Reading the interface between a minibinder and an ASCH domain-containing protein

The target is an ASCH domain-containing protein from Polyporales: MPPSRNRNHRIEKSDRASPQSPSSHASTSRSSRGSRQNASGRVFTDVILTIKPVYAGLIRKREKNHEFRGYRLRAGVQRLWLYESSPVCALTCLIETAAPKVPGEICDPSGIGNDEFDAGQSASYAYPILGLFTLGQPVSRVEMKARFGVYAPQGYCYAKEQLLTGLPLDVMDRSF

The starting design is a helical minibinder of 74 residues: MKKLSKEQKREILARIRAVEGITEEDIETLEELLFSPEKTDKDFANFLKDQLKYYPHLPPSIAALYRSILEEIQ

A model of the two together, with the target as the first chain:
Amino acid sequence: MPPSRNRNHRIEKSDRASPQSPSSHASTSRSSRGSRQNASGRVFTDVILTIKPVYAGLIRKREKNHEFRGYRLRAGVQRLWLYESSPVCALTCLIETAAPKVPGEICDPSGIGNDEFDAGQSASYAYPILGLFTLGQPVSRVEMKARFGVYAPQGYCYAKEQLLTGLPLDVMDRSF
Amino acid sequence: MKKLSKEQKREILARIRAVEGITEEDIETLEELLFSPEKTDKDFANFLKDQLKYYPHLPPSIAALYRSILEEIQ
Repeated sequence: MPPSRNRNHRIEKSDRASPQSPSSHASTSRSSRGSRQNASGRVFTDVILTIKPVYAGLIRKREKNHEFRGYRLRAGVQRLWLYESSPVCALTCLIETAAPKVPGEICDPSGIGNDEFDAGQSASYAYPILGLFTLGQPVSRVEMKARFGVYAPQGYCYAKEQLLTGLPLDVMDRSF
Repeated sequence: MKKLSKEQKREILARIRAVEGITEEDIETLEELLFSPEKTDKDFANFLKDQLKYYPHLPPSIAALYRSILEEIQ
């Protein structure tokens, strides 16, 4: 029996940092002409997602070929940076993706969870996994904050420019 | 699910900003889910349900708030 889509692809964020510090920096809101930049330095092509290590493992084995969510991300998202929850508690890899599919659109029984999704029995959106890059060194939750100003989110948040600049794709190992 | 008015969304966001344990990153995400024209009210509700179901270390104050919101909007 194929595993349930809810267990197969849901994010658990067991190691979410609970910082009580407000943003201590003065808000430096700048409206720029760049279409993918905002005043907070967020990059809307790249999303950080929390995922259970077992599901990240299925992606590495190429048994899971879609990421399922009950909600949409912004149009134009191209990369999902995967924070693996307990016991890994680190950013470990990223996947290339595209516009999400809705139930009935995957049509690929070889991927874990795809038939249940297409039958309307699970999430509302399926993000295809088109490629996988692995970081040379995992980045712990503490390092994510210290080096890149990002946290492990409750589901998703958008990346910051510091993350992309600090971990360009050319320092990662492309697995597929 | 009930359609949310702009006034209801502002009230919900104010409660989110005030809840103990919330982070700036999570506020930004919830604000997007509530107000972005690319998102639906169903996207917001499903996000809350997903956190309650799959995020076992969600602070209790936040979990209680999410349950209260879901009861109000269903």

The site combines strands and loops of the target. Binder helix 2 lies along the target's Arg42, Tyr151, Gln154, Tyr156 and Tyr158. The following binder loop and helix 3 meet the target stretch from Gly70 to Ala75, and helix 4 reaches back to the target's Gln154.

All structures and outcomes here are computed, so every statement about binding is a prediction from a modeled interface and not a measurement. Each variant is built on and compared with the best design so far, called the template. Changes always refer to binder residues.

The first variant, K39F, is predicted to be neutral. In the loop between helices 2 and 3, the binder's Lys39 rests against the target's Arg72 and Leu73. Phenylalanine does the same and also reaches the target's Arg74, but the binder shifts, and its Glu32 and Leu33 lose interactions with the target's Tyr156. Gains and losses may cancel, and the starting design remains the template.

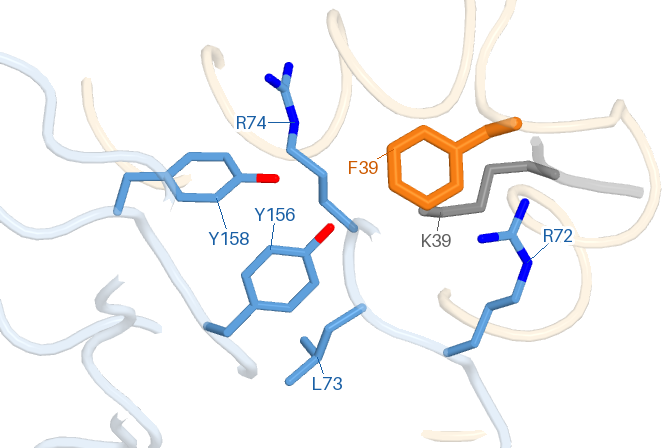
K39F near the target's Arg72, Leu73 and Arg74, with the old side chain in gray, the new one in orange and target residues in blue. Here and below, any dashes link polar atoms that lie close in one sampled model; the text follows the consensus of the predictions, so the two can differ.

Together, K6E and Y54E are predicted to boost binding. Position 6, in helix 1, has no lasting contact with the target before or after. In helix 3, the binder's Tyr54 leans on the target's Ile11, whereas Glu54 forms a salt bridge with the target's Lys52. The binder also resettles, bringing its Glu25 against the target's Cys157. The new charge pair is a plausible cause, though neither change is tested alone. Both enter the template.

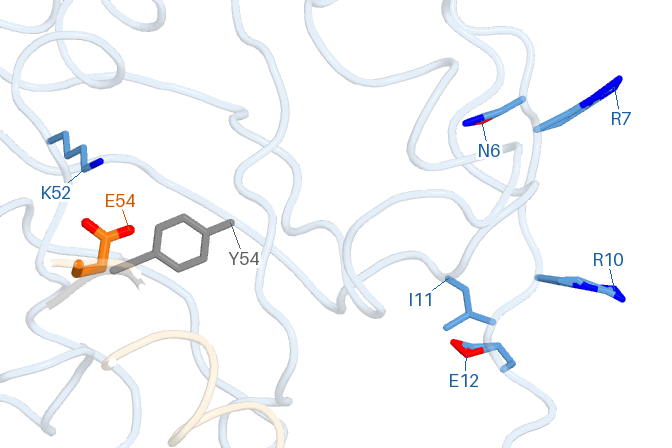
Y54E with the target's Arg10, Ile11 and Lys52.

The combination of T23V, D50I and H57Y is predicted to be strongly deleterious. Valine at loop position 23 keeps threonine's contact with the target's Tyr151. The binder's Asp50, which in this template only grazes the target's Gly70 and Tyr71, becomes an isoleucine lying against that tyrosine. Position 57 stays peripheral, near the target's Ser86. The salt bridge from binder Glu54 to target Lys52 disappears, which may outweigh the added hydrophobic contact. The template is unchanged.

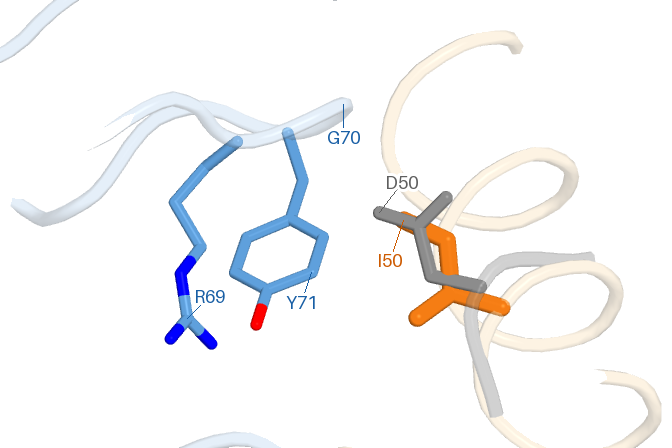
D50I beside the target's Arg69, Gly70 and Tyr71.

With D26E, D43K and E54Q, the design is far less likely to bind, by the model. In the template, binder Asp26 hydrogen-bonds to the target's Gln154, binder Asp43 sits against the target's Tyr71, and binder Glu54 pairs with the target's Lys52. The variant cannot be placed reliably, so its contacts are unknown. Removing negative charge and adding a lysine near a basic surface could be responsible, as could lengthening residue 26. None is kept.

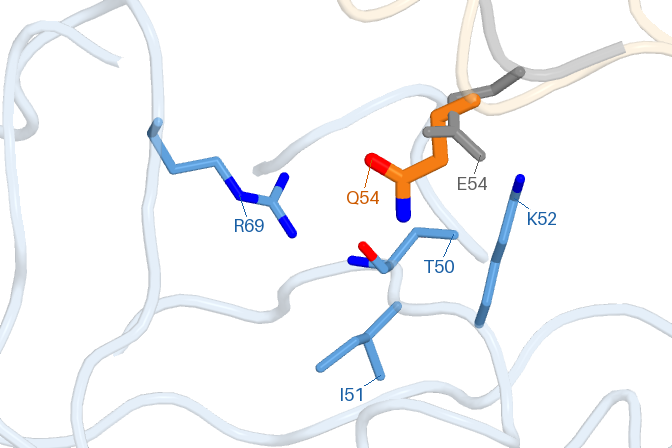
E54Q near the target's Lys52 and Arg69, with the variant laid onto the earlier design's pose.

E28L is predicted to leave binding about the same. The binder's Glu28, in helix 2, forms a salt bridge with the target's Arg42, while leucine merely brushes that arginine and its neighbors. As the binder shifts, its Glu25 picks up contact with the target's Val150. This salt bridge appears dispensable, but with no gain the template keeps Glu28.

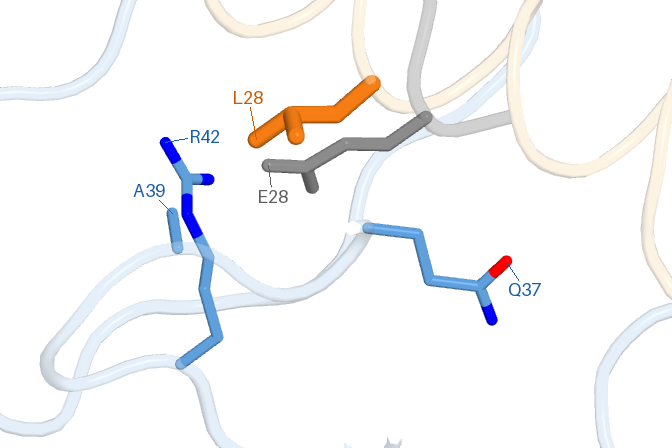
E28L with the target's Gln37, Ala39 and Arg42.

The helix 3 changes N46I and Q51L are predicted to diminish binding. The binder's Asn46 and Gln51 hydrogen-bond to the target backbone at Gly70 and Gly155, respectively. The hydrophobic replacements still touch the target, at Gly70 and Gln154, but their side chains cannot make such bonds. Binder Asp26 also loses its bond to the target's Gln154 side chain. Exposed backbone probably suits polar partners here, and the pair is dropped.

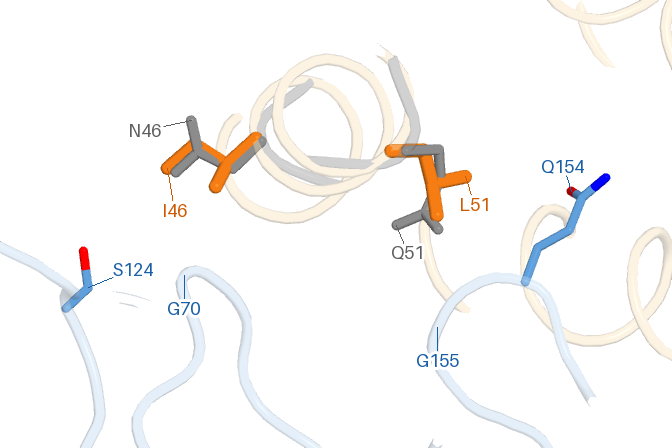
Q51L and N46I near the target's Gly70, Gln154 and Gly155, with the old binder laid onto the new pose.

On its own, E32Q is predicted to diminish binding sharply. From helix 2, the binder's Glu32 forms a salt bridge with the target's Arg74 and hydrogen-bonds to the target's Tyr156 and Tyr158. Glutamine retains only the packing against Tyr158. Because the two side chains are almost the same size, the comparison points to the charged carboxylate, which can attract an arginine while accepting bonds from tyrosine hydroxyls. Glu32 stays.

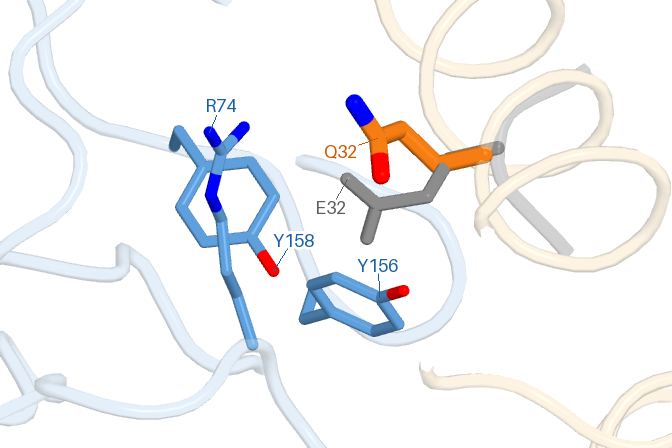
E32Q among the target's Arg74, Tyr156 and Tyr158.

A variant carrying D26Y is much less likely to bind, by the model. The binder's Asp26, in helix 2, hydrogen-bonds to the backbone and side chain of the target's Gln154. Tyrosine touches that residue without bonding to it, and in the shifted complex binder Gln51 loses its bond to the target's Gly155 backbone. A short carboxylate seems to fit this loop in a way a bulky ring cannot, so the template retains it.

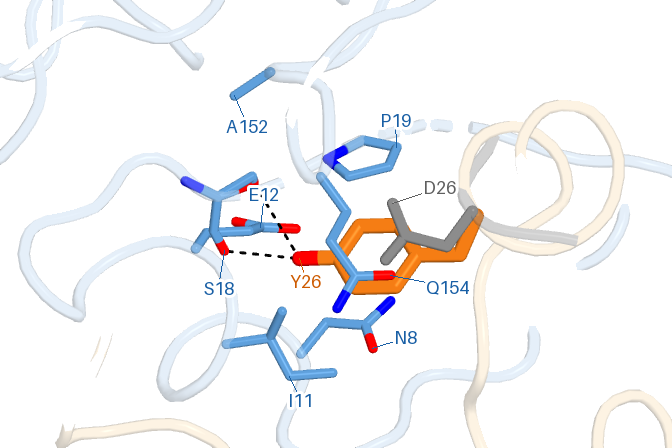
D26Y near the target's Ala152 and Gln154, with the old binder laid onto the new pose.

The set S36G, D50E and H57D is predicted to be beneficial. Loop position 36 makes no persistent target contact as serine or glycine, and position 57 only skims the target's Ser86 as histidine or aspartate. At position 50, glutamate hydrogen-bonds to the target's Gly70 backbone, which the template's aspartate scarcely reaches. That bond may help, but so may a more flexible loop or the extra negative charge. All three changes are carried forward.

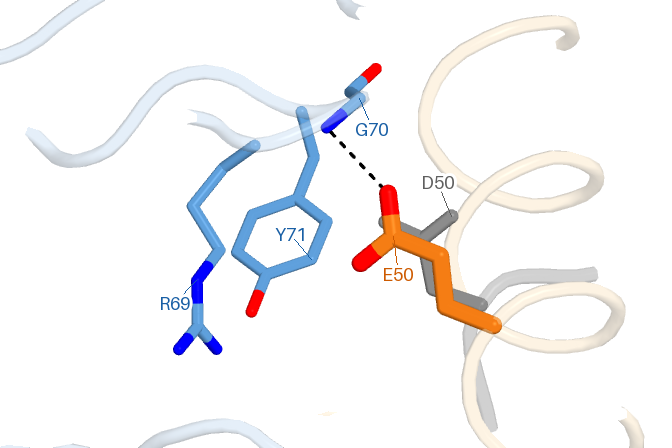
D50E alongside the target's Arg69, Gly70 and Tyr71.

Pairing E25K with E50R is predicted to be severely deleterious. In this template, binder Glu25 forms a salt bridge with the target's Arg42, bonds to the target's Tyr151 backbone and lies against that residue and Cys157. Binder Glu50 supplies the bond to the target's Gly70. With both charges reversed, the model finds no dependable placement. Repulsion from the target's arginines is a reasonable guess, and the template stands.

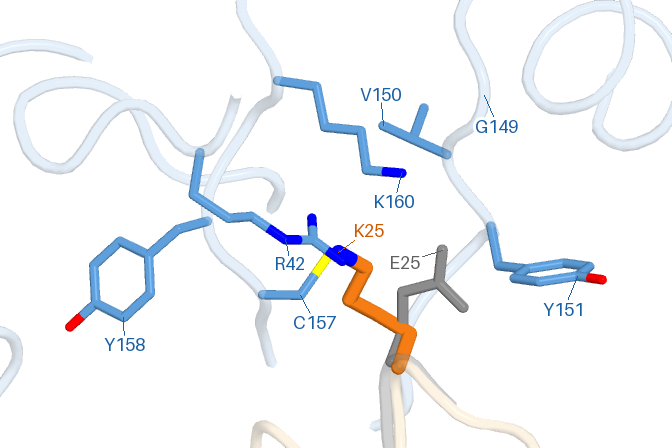
E25K near the target's Arg42, Tyr151 and Cys157, with the variant laid onto the earlier design's pose.

T29I, F47W and I62Q together make the design less likely to bind, by the model. Isoleucine at 29 spreads across the target's Tyr156, Cys157 and Tyr158 but gives up threonine's bond to the Tyr156 backbone. Tryptophan at 47 keeps most of phenylalanine's packing and bonds to the target's Gln154 backbone, while binder Asp26 loses its own bond there. Glutamine at 62, in helix 4, bonds to the same target residue, which isoleucine hardly touches. The new contacts may be poor substitutes for those displaced, and the variant is set aside.

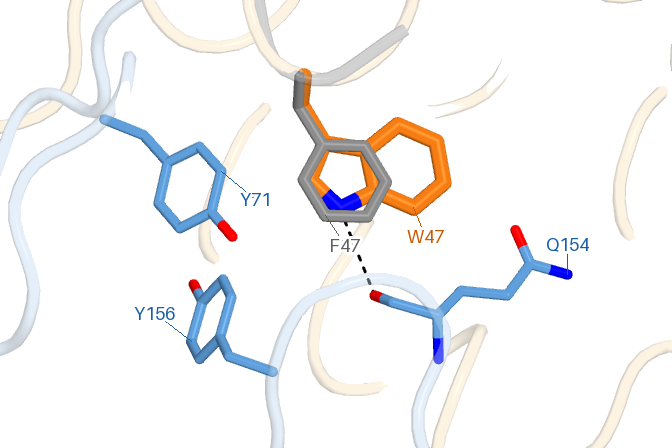
F47W with the target's Tyr71, Gln154 and Tyr156, the old binder laid onto the new pose.

A large drop in binding is predicted for L33E with E50D. The binder's Leu33, in helix 2, nestles against the target's Tyr71 and Tyr156. Glutamate loses the former and hydrogen-bonds to the latter, while neighboring binder Glu32 loses its bonds to the target's Tyr156 and Tyr158. Aspartate at 50 preserves the bond to the target's Gly70 backbone. Suspicion therefore falls on placing a charge against an aromatic patch, although that change is not isolated. Neither is adopted.

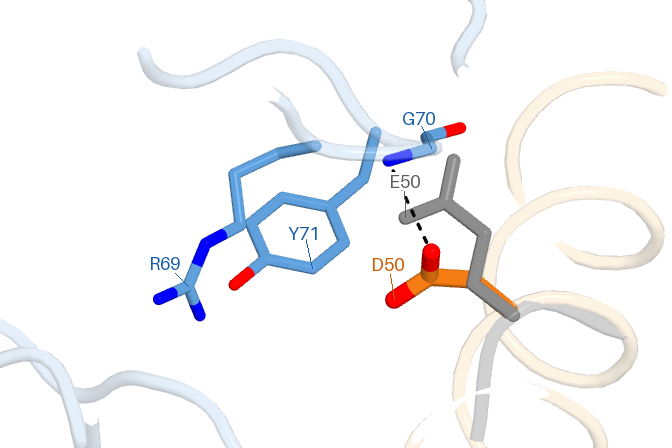
E50D near the target's Arg69, Gly70 and Tyr71, with the old binder laid onto the new pose.

K39N is predicted to boost binding. In the current template the binder's Lys39 hydrogen-bonds to the target's Arg72 backbone, and asparagine does too. After a shift, binder Asp43 also bonds to that backbone, while binder Phe47 leaves the target's Tyr156. Since uncharged phenylalanine was neutral here on an earlier template, removing the positive charge may not be the whole explanation. A short polar side chain may let the loop settle better. Asn39 joins the template.

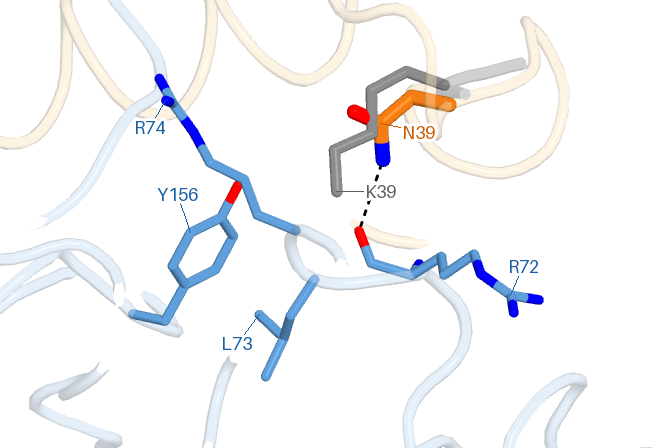
K39N beside the target's Arg72, Leu73 and Arg74.

Combining N39Q and N46S is predicted to be deleterious. Glutamine keeps the bond to the target's Arg72 backbone, and serine keeps the bond and packing at the target's Gly70. The differences lie elsewhere: the binder moves, its Glu25 and Glu28 lose their salt bridges to the target's Arg42, and its Glu32 loses the bond to the target's Tyr156, though some other contacts form. Side-chain length may thus influence how the whole binder sits. Both asparagines remain.

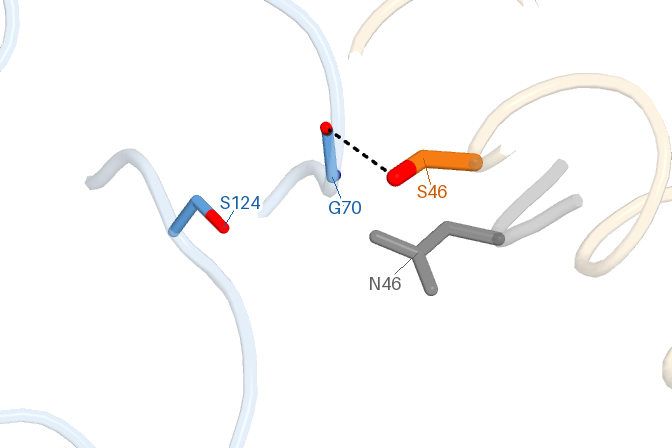
N46S with the target's Gly70 and Ser124.

By the model, D26T with E32S is less likely to bind. Threonine touches the target's Gln154 without aspartate's hydrogen bonds, and serine scarcely reaches the target's Arg74, Tyr156 and Tyr158. Extra packing by binder Glu38 and Phe47 may cushion the loss, though the contacts do not establish why it is milder than with the earlier single changes at these positions. The template keeps both acids.

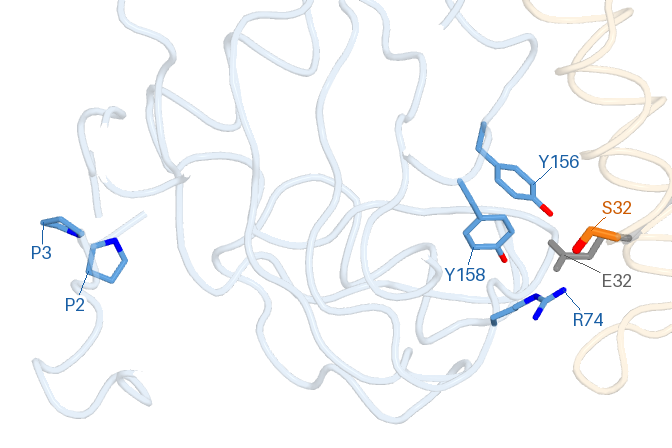
E32S facing the target's Arg74, Tyr156 and Tyr158.

For F47Y, the prediction is neutral. Both rings, projecting from helix 3, lie against the target's Tyr71 and Gly155. Tyrosine trades contact with the target's Gln154 for Tyr156 and adds a bond to the Gly155 backbone. Meanwhile binder Glu32 loses its bonds to the target's Tyr156 and Tyr158 but keeps its salt bridge to Arg74. The exchange appears even, and Phe47 stays.

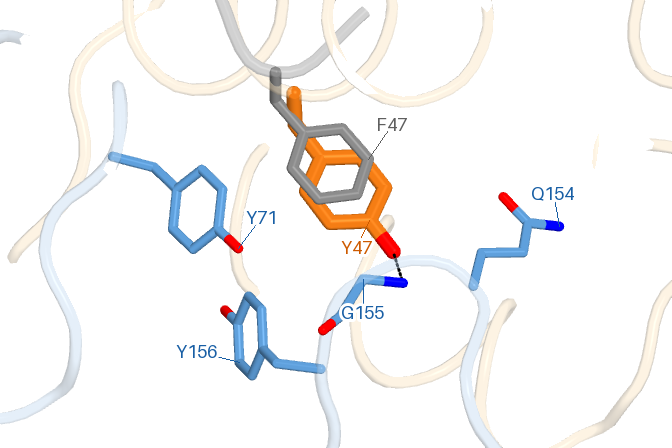
F47Y among the target's Tyr71, Gln154, Gly155 and Tyr156.

The best design overall carries K6E, S36G, K39N, D50E, Y54E and H57D. It has a confidently modeled interface and is predicted to bind far better than the starting design. Its sequence is: MKKLSEEQKREILARIRAVEGITEEDIETLEELLFGPENTDKDFANFLKEQLKEYPDLPPSIAALYRSILEEIQ

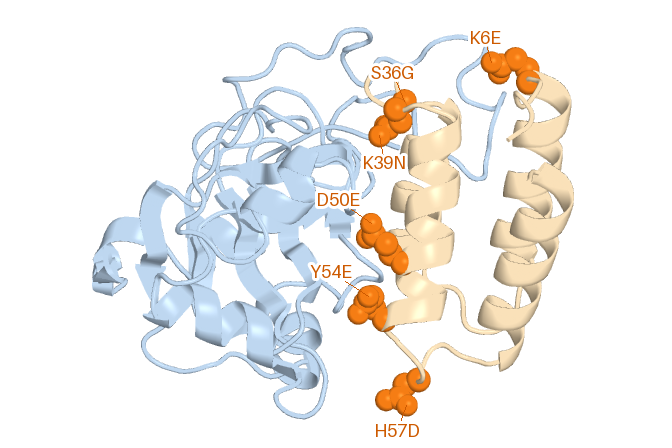
The whole final complex, with the target in pale blue, the binder in pale orange and side chains that differ from the start as orange spheres.

For this target, the predictions favor an acidic binder face around a small hydrophobic patch. The clearest preferences, each supported by a single change, are binder Asp26 for hydrogen bonding to the target's Gln154, binder Glu32 for pairing with the target's Arg74 beside Tyr156 and Tyr158, and binder Asn39 against the target's Arg72 backbone.

Evidence from combined changes is less certain. It favors binder Glu54 opposite the target's Lys52, binder Glu25 near the target's Arg42, and polar side chains at binder positions 29, 46, 50 and 51, especially Thr29 and Asn46 against exposed target backbone. The target's Tyr71 and its neighbors appear suited to leucine at binder position 33 and phenylalanine or tyrosine at 47. Binder position 28 tolerates losing its charge.

The predictions argue against adding positive charges to this face, putting an acid at binder position 33, and replacing the acids at 26 and 32. They also discourage trading well-placed polar contacts for hydrophobic bulk, or accepting a new hydrogen bond without checking what it displaces.